Redesigning an antibody Fv against a bacterial GCN5-related N-acetyltransferase, one step at a time

The target is a GCN5-related N-acetyltransferase from Bacteria, a member of a large enzyme family that moves acetyl groups from acetyl-coenzyme A onto other molecules. The surface covered by the binder centers on a helix that presents Gln99, Ala102, Trp103, Ser105, Asn106 and Ala107, and runs on into the loop of Gly108, Phe109 and Asn110. Beside it lie strand residues, among them Pro6, Arg53, Phe55, Phe71 and Leu72, and loop residues Gln50, Glu51 and Glu73. It is a mixed surface, with greasy and aromatic patches, exposed backbone and charges of both signs. Every structure and every outcome below was computed by a model that scores interfaces; nothing was measured, and whether any of these designs really binds is unknown.

Target sequence: MIHIRPADKRDAPTVFPWRNSENVRKSSLSSQKINWEAHNAWFNASLLSQEKRLFMIESQNMAVGCLRFDFLENDAVEISIYLDPLQCGKGYGKEGLLQGIAWLSNAGFNFKKIIAKILPENVISKALFQSVGFNPKYEVFELELT

The binder is an antibody Fv. Residues of its heavy chain carry the prefix H:, those of its light chain L:, and target residues have no prefix. Numbers run sequentially along each chain as shown.

Starting design: VH: QVQLQESGAEVMKPGASVKISCKATGYISTNGFYEWVKQRPGHGLEWIGEILPSRNYIYYNEKFKGKATFTADTSSNTAYMQLSSLTSEDSAVYYCARKVKRNFYWGQGTTLTVSS VL: DIELTQSPATLSVTPGDSVSLSCRASQSVRKNLHWYQQKSHESPRLLIKYASELESGIPSRFSGSGSGTDFTLSINSVETEDFGMYFCQQVLGIPITFGGGTKLEIK

Folding the sequences together gives this model.
Amino acid sequence: MIHIRPADKRDAPTVFPWRNSENVRKSSLSSQKINWEAHNAWFNASLLSQEKRLFMIESQNMAVGCLRFDFLENDAVEISIYLDPLQCGKGYGKEGLLQGIAWLSNAGFNFKKIIAKILPENVISKALFQSVGFNPKYEVFELELT
Amino acid sequence: QVQLQESGAEVMKPGASVKISCKATGYISTNGFYEWVKQRPGHGLEWIGEILPSRNYIYYNEKFKGKATFTADTSSNTAYMQLSSLTSEDSAVYYCARKVKRNFYWGQGTTLTVSS
Amino acid sequence: DIELTQSPATLSVTPGDSVSLSCRASQSVRKNLHWYQQKSHESPRLLIKYASELESGIPSRFSGSGSGTDFTLSINSVETEDFGMYFCQQVLGIPITFGGGTKLEIK
């Protein structure tokens, strides 16, 4: 049975190797390795932020992932999910997202939409988010001026 | 129509524990939060925290960690708040509220008096 | 914690007057701000949700405006049943917080 709980400071060491894994870094908007001090500072700041909500995804009292909401402008919320690389392919991503969406939908916020930012080549994440009801909207193209 | 019925007024001695109930009746969603709020005379309203029983989610205001404990019985649509190690500062009216999407409902309040 | 500061603390009016109550947040809560009325010995009664949405069953003389940090509850032509306490509540930040209240009393 999958459930979510609020993250706390003791979860920072658990999440660190997940964020730093090759698979997660390649699937994120930033691919660089993160040192522990930067991760711990980011994690603790996220716990204290009034513009974020950070959850652990658990199966049978074992942490299998981390779910994050970032409050955006125009009544939107960005959702991000990190799974333990050893726990991928077990349906934990989909169930974790469903649990998070249910929480957000009933939490009494005035947000009107949830967005996910997904790299164009990340077909696994696209399929995952579409499976829980997200629809693609547009692509972002960049031209470096250097 | 959703209605919330809290347990009756309590008079307790310092050091004791008390458990306040909040029974929801009417057409009730299983995905609703129960909220707990404290109100003392001359003070405003203070949010104690919330529980979402359907998702095993509990959040306590840091100010009330160790003081309040939330439980729920989904089969009876009843939420509980236990207050431990009571002091005179715990004398207040305690409200439960229910939050489902954009709908909000309040109980009638439970008066707790802690006196030596 | 997001602090909500309500002003004035007390507002003395006669029935028929129009009034405005202020709630200011220490940081933006966007539109995640509710207004409650509380009469003596009663639970809070939701009047306005999400800054400006009138709750079902609430008289149209009540209205709300604002976003971000500055919010106003307006009562057009106060009636005798409107006297009591008024609280704002923000529901964006954690912990959820309430203002200290404005007492609306008969002059």

In the starting model, the heavy chain sat mostly on the helix and the light chain mostly on the neighboring loops and strands. Each step below altered the best design so far, which changed only when a variant was predicted to improve on it.

The first step paired H:Tyr59 to Arg with H:Lys99 to Gly. H:Tyr59, in CDR-H2, lay against Pro6. H:Lys99, in CDR-H3, used its side chain to hydrogen-bond the backbone of Ala107, and also touched Ala107 and Gly108. The pair was predicted to destabilize the complex severely, so neither substitution was kept. The model could not place either new residue with confidence. Glycine has no side chain with which to replace the lysine's hydrogen bond, which may be part of the reason, but the two effects cannot be separated here.

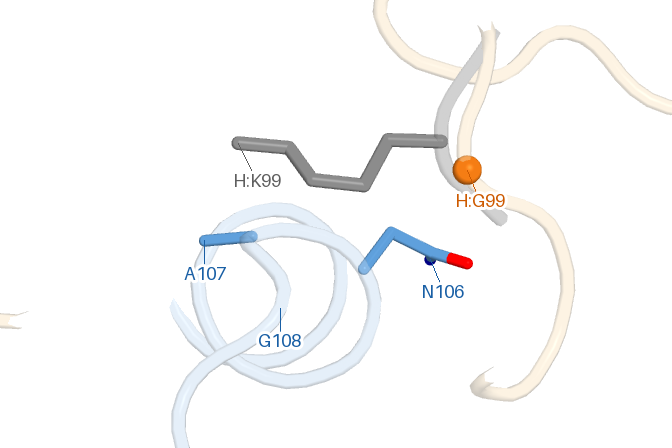
The H:Lys99 to Gly substitution near Asn106, Ala107 and Gly108, with the variant laid onto the earlier design's pose; the old side chain is gray, the new one orange and the target's residues blue. Only one of the repeated predictions is pictured each time, with dashes for its possible hydrogen bonds; the text follows the consensus of the predictions, so the two can differ.

The second step combined H:Lys101 to Gly with L:Ile94 to Asp. H:Lys101, in CDR-H3, made a hydrogen bond to Asn106 through its own backbone. L:Ile94, in CDR-L3, did the same to Gln50 and rested on Arg53. The double variant came out behind in the prediction, and the starting design stood. The model now placed the binder differently: L:Asp94 formed a salt bridge with Lys9, while H:Gly101 had no steady partner. The acid probably found a basic partner at the cost of the original fit.

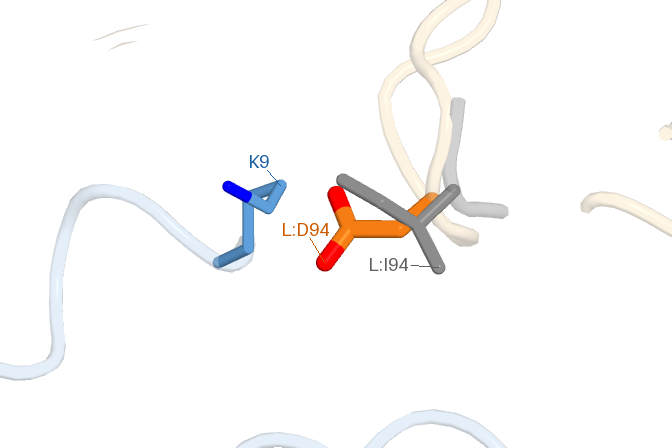
The L:Ile94 to Asp substitution near Lys9, with the old binder laid onto the new pose.

The third step brought H:Lys101 to Gly back, this time with H:Leu52 to Phe. H:Leu52, in CDR-H2, sat on Trp103. Computed binding was essentially unchanged, and the pair was not carried forward. H:Phe52 spread over Ala102, Trp103 and Asn106, and H:Gly101 kept the backbone hydrogen bond to Asn106. That bond does not need a lysine side chain, which may be why its loss cost so little, though a gain from the phenylalanine could have hidden a small penalty.

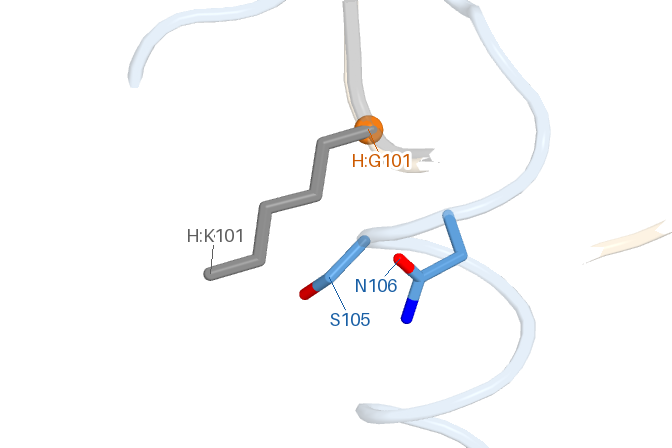
The H:Lys101 to Gly substitution near Ser105 and Asn106.

Next, L:Ile94 to Lys was tried alone, at the position that rested on Arg53 and bonded to Gln50 through its backbone. This substitution was expected to reduce affinity, and isoleucine stayed. The backbone hydrogen bond to Gln50 survived, but the new positive charge lay close to that of Arg53. Repulsion between like charges is the likely cause.

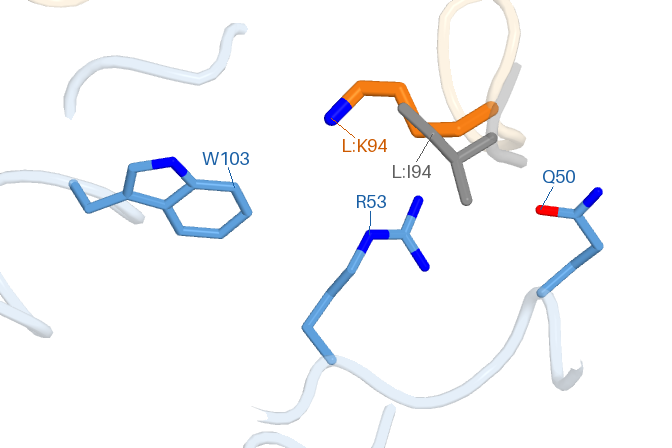
The L:Ile94 to Lys substitution near Gln50, Arg53 and Trp103.

The fifth step was H:Lys101 to His, again at the residue whose backbone bonded to Asn106. The prediction hardly moved, and lysine was retained. The histidine side chain added a hydrogen bond to the backbone of Ser105, and the backbone bond to Asn106 remained. The extra bond brought no visible benefit, and the contacts do not say why.

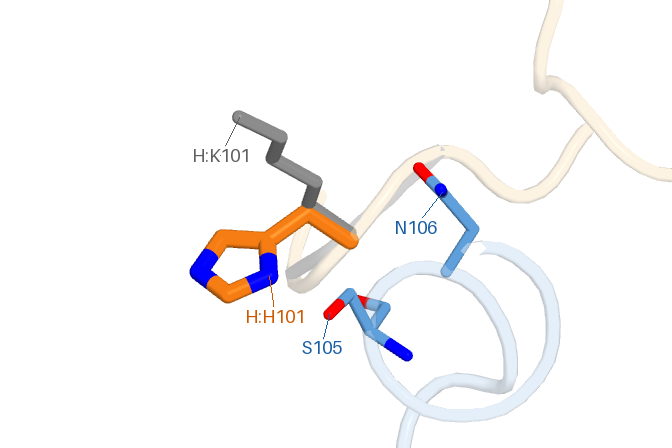
The H:Lys101 to His substitution near Ser105 and Asn106.

The sixth step, H:Tyr59 to Pro, removed the aromatic ring that lay on Pro6. Computed binding went down, so the tyrosine remained. H:Pro59 had no steady contact with the target. H:Leu52 also lost its hold on Trp103, and L:Arg30 moved from Phe71 toward Leu72 and Glu73. A smaller side chain that no longer reaches Pro6 is a plausible reason.

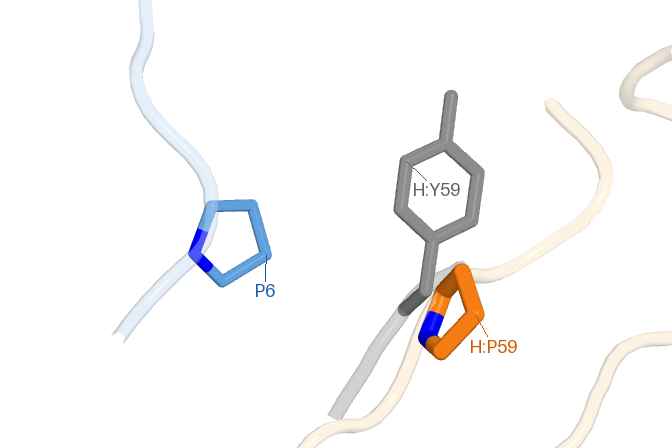
The H:Tyr59 to Pro substitution near Pro6.

The seventh step turned to CDR-L3 with L:Leu92 to Phe. L:Leu92 hydrogen-bonded to Arg53 through its backbone, and its side chain touched Phe71, Phe109 and Phe111. The variant came out ahead in the prediction and became the best design so far. L:Phe92 kept the backbone bond and lay against Glu51 and Phe71, while its contacts with Phe109 and Phe111 were gone. A larger aromatic side chain probably suits the patch around Phe71 better.

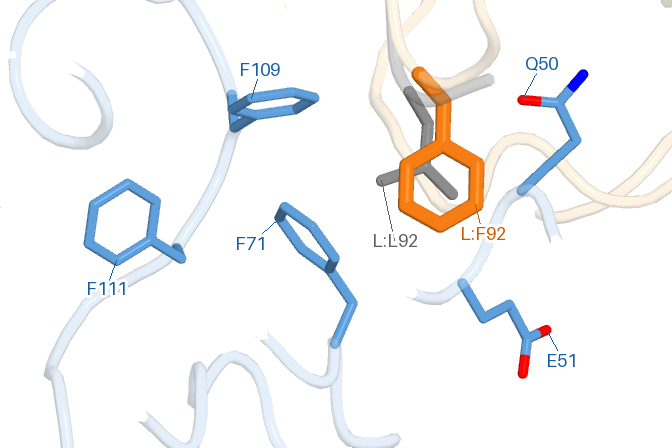
The L:Leu92 to Phe substitution near Gln50, Glu51, Phe71, Phe109 and Phe111.

With L:Phe92 in place, the eighth step joined H:Leu52 to Phe with L:Ile94 to Gln. The leucine was still on Trp103, and the isoleucine still on Arg53 with its backbone bond to Gln50. Together the two were predicted to stabilize the complex further, and both were carried forward. H:Phe52 covered Trp103 and Asn106, while L:Gln94 reproduced the contacts of the isoleucine. The wider aromatic contact may have helped, as may a polar, uncharged residue beside Arg53, but the step does not show which mattered.

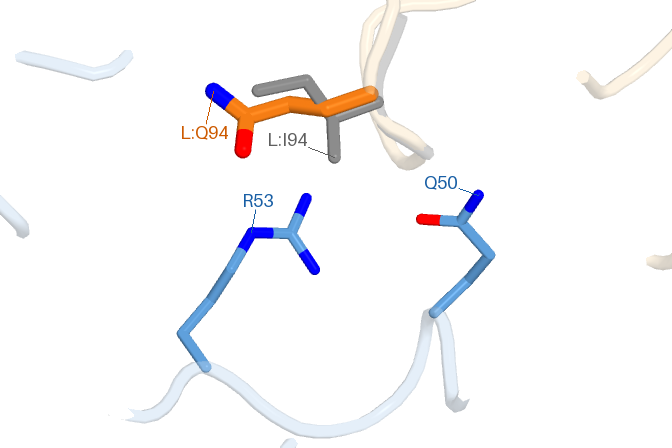
The L:Ile94 to Gln substitution near Gln50 and Arg53.

The ninth step was L:Arg30 to Val. This CDR-L1 arginine formed a salt bridge with Glu51, hydrogen-bonded to the backbone of Phe71 and Leu72, and lay along Phe71. The change was predicted to destabilize the complex by a large margin, and the arginine was kept. L:Val30 only grazed Asp75. Valine can neither pair with an acid nor donate those hydrogen bonds, which would explain the size of the drop.

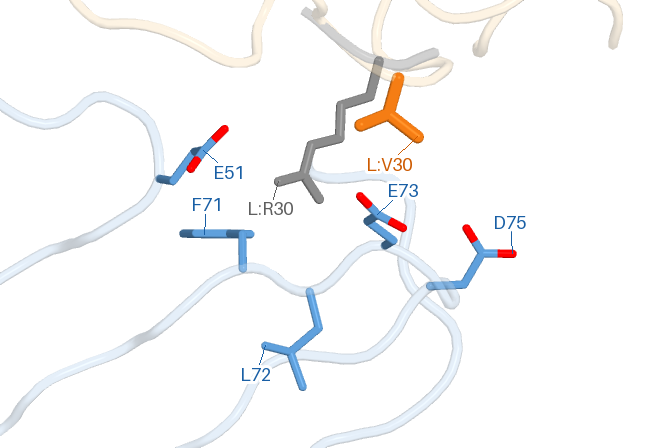
The L:Arg30 to Val substitution near Glu51, Phe71, Leu72, Glu73 and Asp75.

The tenth step, H:Phe33 to Leu, changed the CDR-H1 residue that lay across Trp103, Asn106 and Ala107. Computed binding fell, and phenylalanine stayed. H:Leu33 touched only Asn106. Leucine is also greasy, so the likely loss is the size and flat face of the ring.

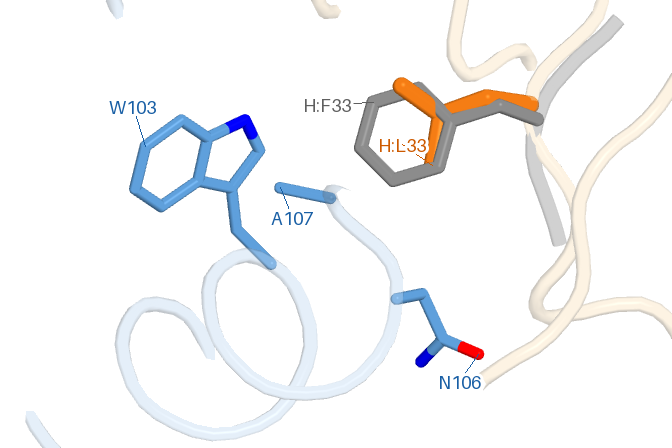
The H:Phe33 to Leu substitution near Trp103, Asn106 and Ala107.

The eleventh step paired L:Glu53 to Pro with L:Phe92 to Met. L:Glu53, in CDR-L2, made only a marginal contact with Asn110; L:Phe92 sat on Glu51 and Phe71. The pair was expected to reduce affinity, and neither change was adopted. L:Met92 kept the backbone bond to Arg53 and touched Phe71 and Phe111, but not Glu51, and L:Pro53 made no steady contact. Losing the aromatic ring may be to blame, though the proline could have contributed.

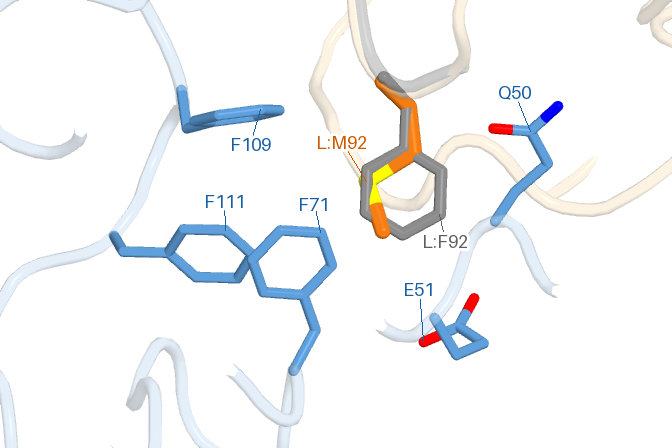
The L:Phe92 to Met substitution near Gln50, Glu51, Phe71, Phe109 and Phe111.

In the twelfth step, H:Lys99 to Asn tested on its own the residue whose side chain bonded to the backbone of Ala107. The variant fell behind in the prediction, leaving the lysine in place. H:Asn99 made only marginal contacts with Asn106, Ala107 and Gly108, and nearby H:Phe52 and H:Lys101 lost theirs with Trp103 and Asn106. Asparagine is polar but shorter, and probably cannot replace the lysine's bond.

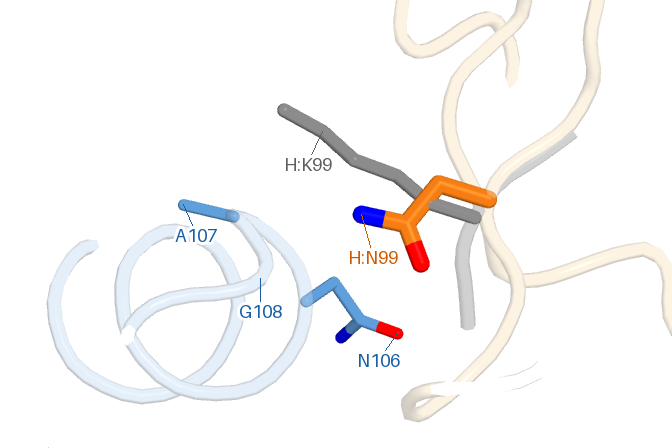
The H:Lys99 to Asn substitution near Asn106, Ala107 and Gly108.

The thirteenth step returned to CDR-H1 with H:Phe33 to Ser, again replacing the ring on Trp103, Asn106 and Ala107. A steep loss of affinity was predicted, and the phenylalanine was kept. H:Ser33 gained a hydrogen bond to Asn106 but no longer covered Trp103 or Ala107. One polar bond apparently does not repay the loss of so much greasy contact.

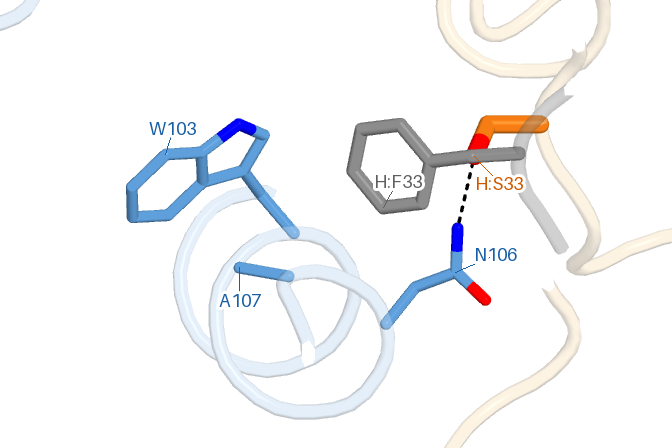
The H:Phe33 to Ser substitution near Trp103, Asn106 and Ala107.

The fourteenth step was L:Val91 to Ile in CDR-L3, where the valine made only slight contact with Gly108 and Phe109. The model saw next to no difference, and valine was kept. L:Ile91 rested more firmly on Gly108. One extra carbon is a small change, and a small effect fits it.

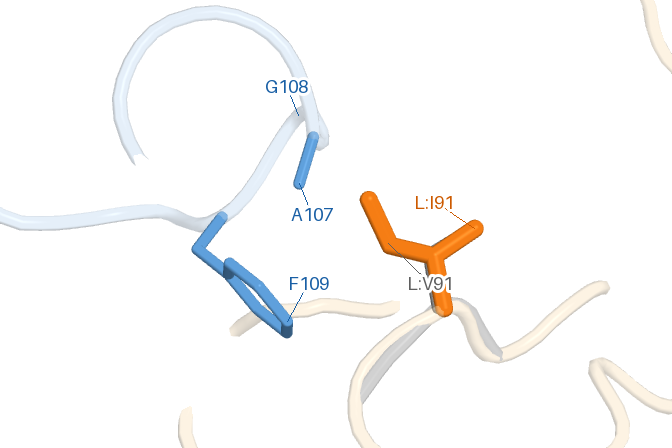
The L:Val91 to Ile substitution near Ala107, Gly108 and Phe109.

The fifteenth step was H:Arg55 to Ile in CDR-H2. In the best design so far, the arginine lay against Ala102 and made no salt bridge with the target. The substitution was expected to enhance affinity, and the isoleucine was carried forward. H:Ile55 sat on Gln99 and Trp103. A greasy side chain probably suits the face of Trp103 better than a charge without a partner.

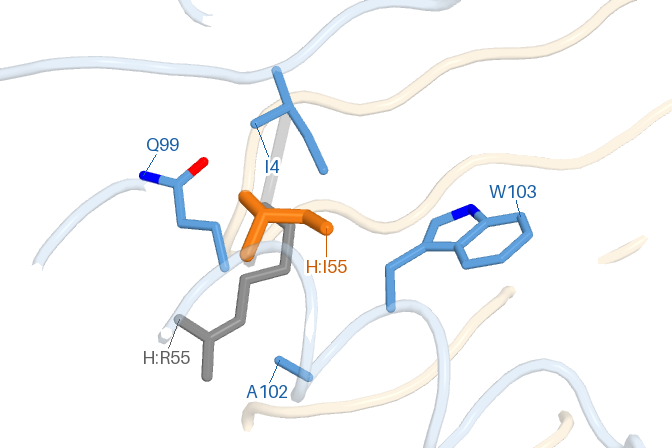
The H:Arg55 to Ile substitution near Ile4, Gln99, Ala102 and Trp103.

The sixteenth step, L:Tyr50 to Asn, altered a CDR-L2 residue whose side chain bonded to the backbone of Gly108 and which touched Gly108 and Asn110. Computed binding held level, and the tyrosine stayed. L:Asn50 bonded to Asn110 instead, and H:Lys101 gained a backbone bond to Gly108. One set of polar contacts seems to have stood in for another.

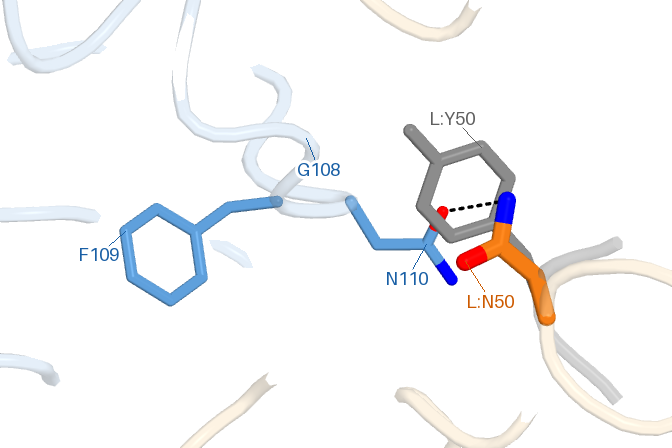
The L:Tyr50 to Asn substitution near Gly108, Phe109 and Asn110.

The seventeenth step combined H:Lys99 to Gly with L:Phe92 to Leu. The lysine still held the backbone of Ala107, and the phenylalanine lay on Gln50, Glu51 and Phe71. The double variant was predicted to weaken the complex, and neither change was kept. H:Gly99 only brushed Asn106, while L:Leu92 returned to Phe71, Phe109 and Phe111. Both losses fit the earlier steps at these positions, but their shares cannot be divided.

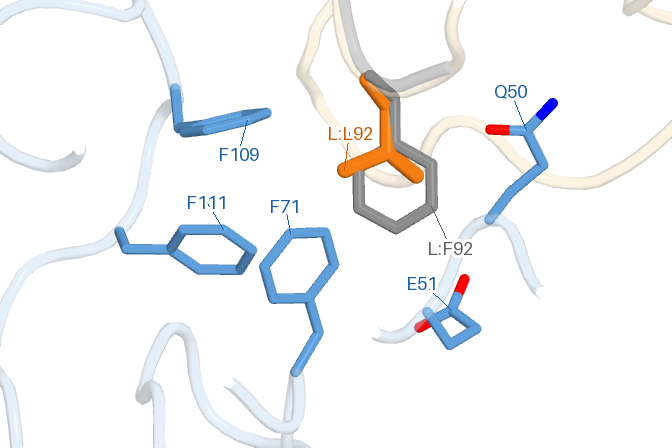
The L:Phe92 to Leu substitution near Gln50, Glu51, Phe71, Phe109 and Phe111.

The best design overall was therefore the one reached at the fifteenth step. It carries H:Leu52 to Phe, H:Arg55 to Ile, L:Leu92 to Phe and L:Ile94 to Gln, and its computed binding is far stronger than that of the starting design.

Final design: VH: QVQLQESGAEVMKPGASVKISCKATGYISTNGFYEWVKQRPGHGLEWIGEIFPSINYIYYNEKFKGKATFTADTSSNTAYMQLSSLTSEDSAVYYCARKVKRNFYWGQGTTLTVSS VL: DIELTQSPATLSVTPGDSVSLSCRASQSVRKNLHWYQQKSHESPRLLIKYASELESGIPSRFSGSGSGTDFTLSINSVETEDFGMYFCQQVFGQPITFGGGTKLEIK

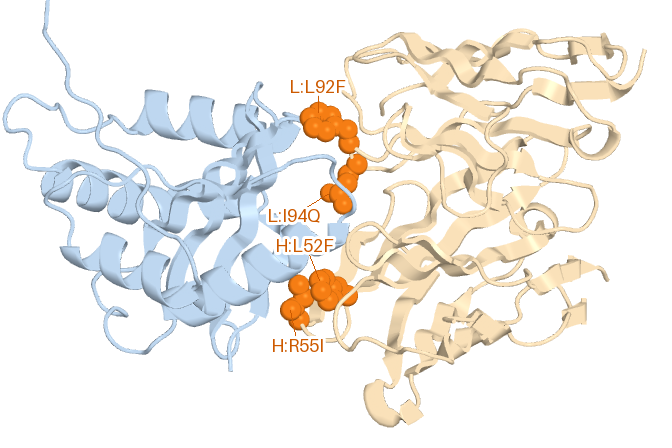
The whole final complex, with the target in pale blue, the binder in pale orange and the side chains that differ from the start as orange spheres.

Taken together, the predictions favor a binder that sets greasy, largely aromatic side chains on the helix around Trp103. H:Phe33 is the clearest case, since both leucine and serine were predicted to be worse there. Isoleucine is favored over arginine at H:55, and phenylalanine at H:52 looks promising, though it was never tested alone. At H:59, tyrosine on Pro6 is worth keeping. Two basic residues carry much of the polar work: L:Arg30, which pairs with Glu51 and Glu73 and bonds to the backbone of Phe71 and Leu72, and H:Lys99, which holds the backbone of Ala107. At L:92 phenylalanine is preferred to leucine, and probably to methionine. Next to Arg53, L:94 should avoid a positive charge; glutamine was accepted there, but only in company with another change. H:101, L:50 and L:91 tolerated the substitutions tried alone, so they offer room for other needs. The things to avoid are small or polar replacements for the ring at H:33, short side chains at H:99, and the loss of the arginine at L:30.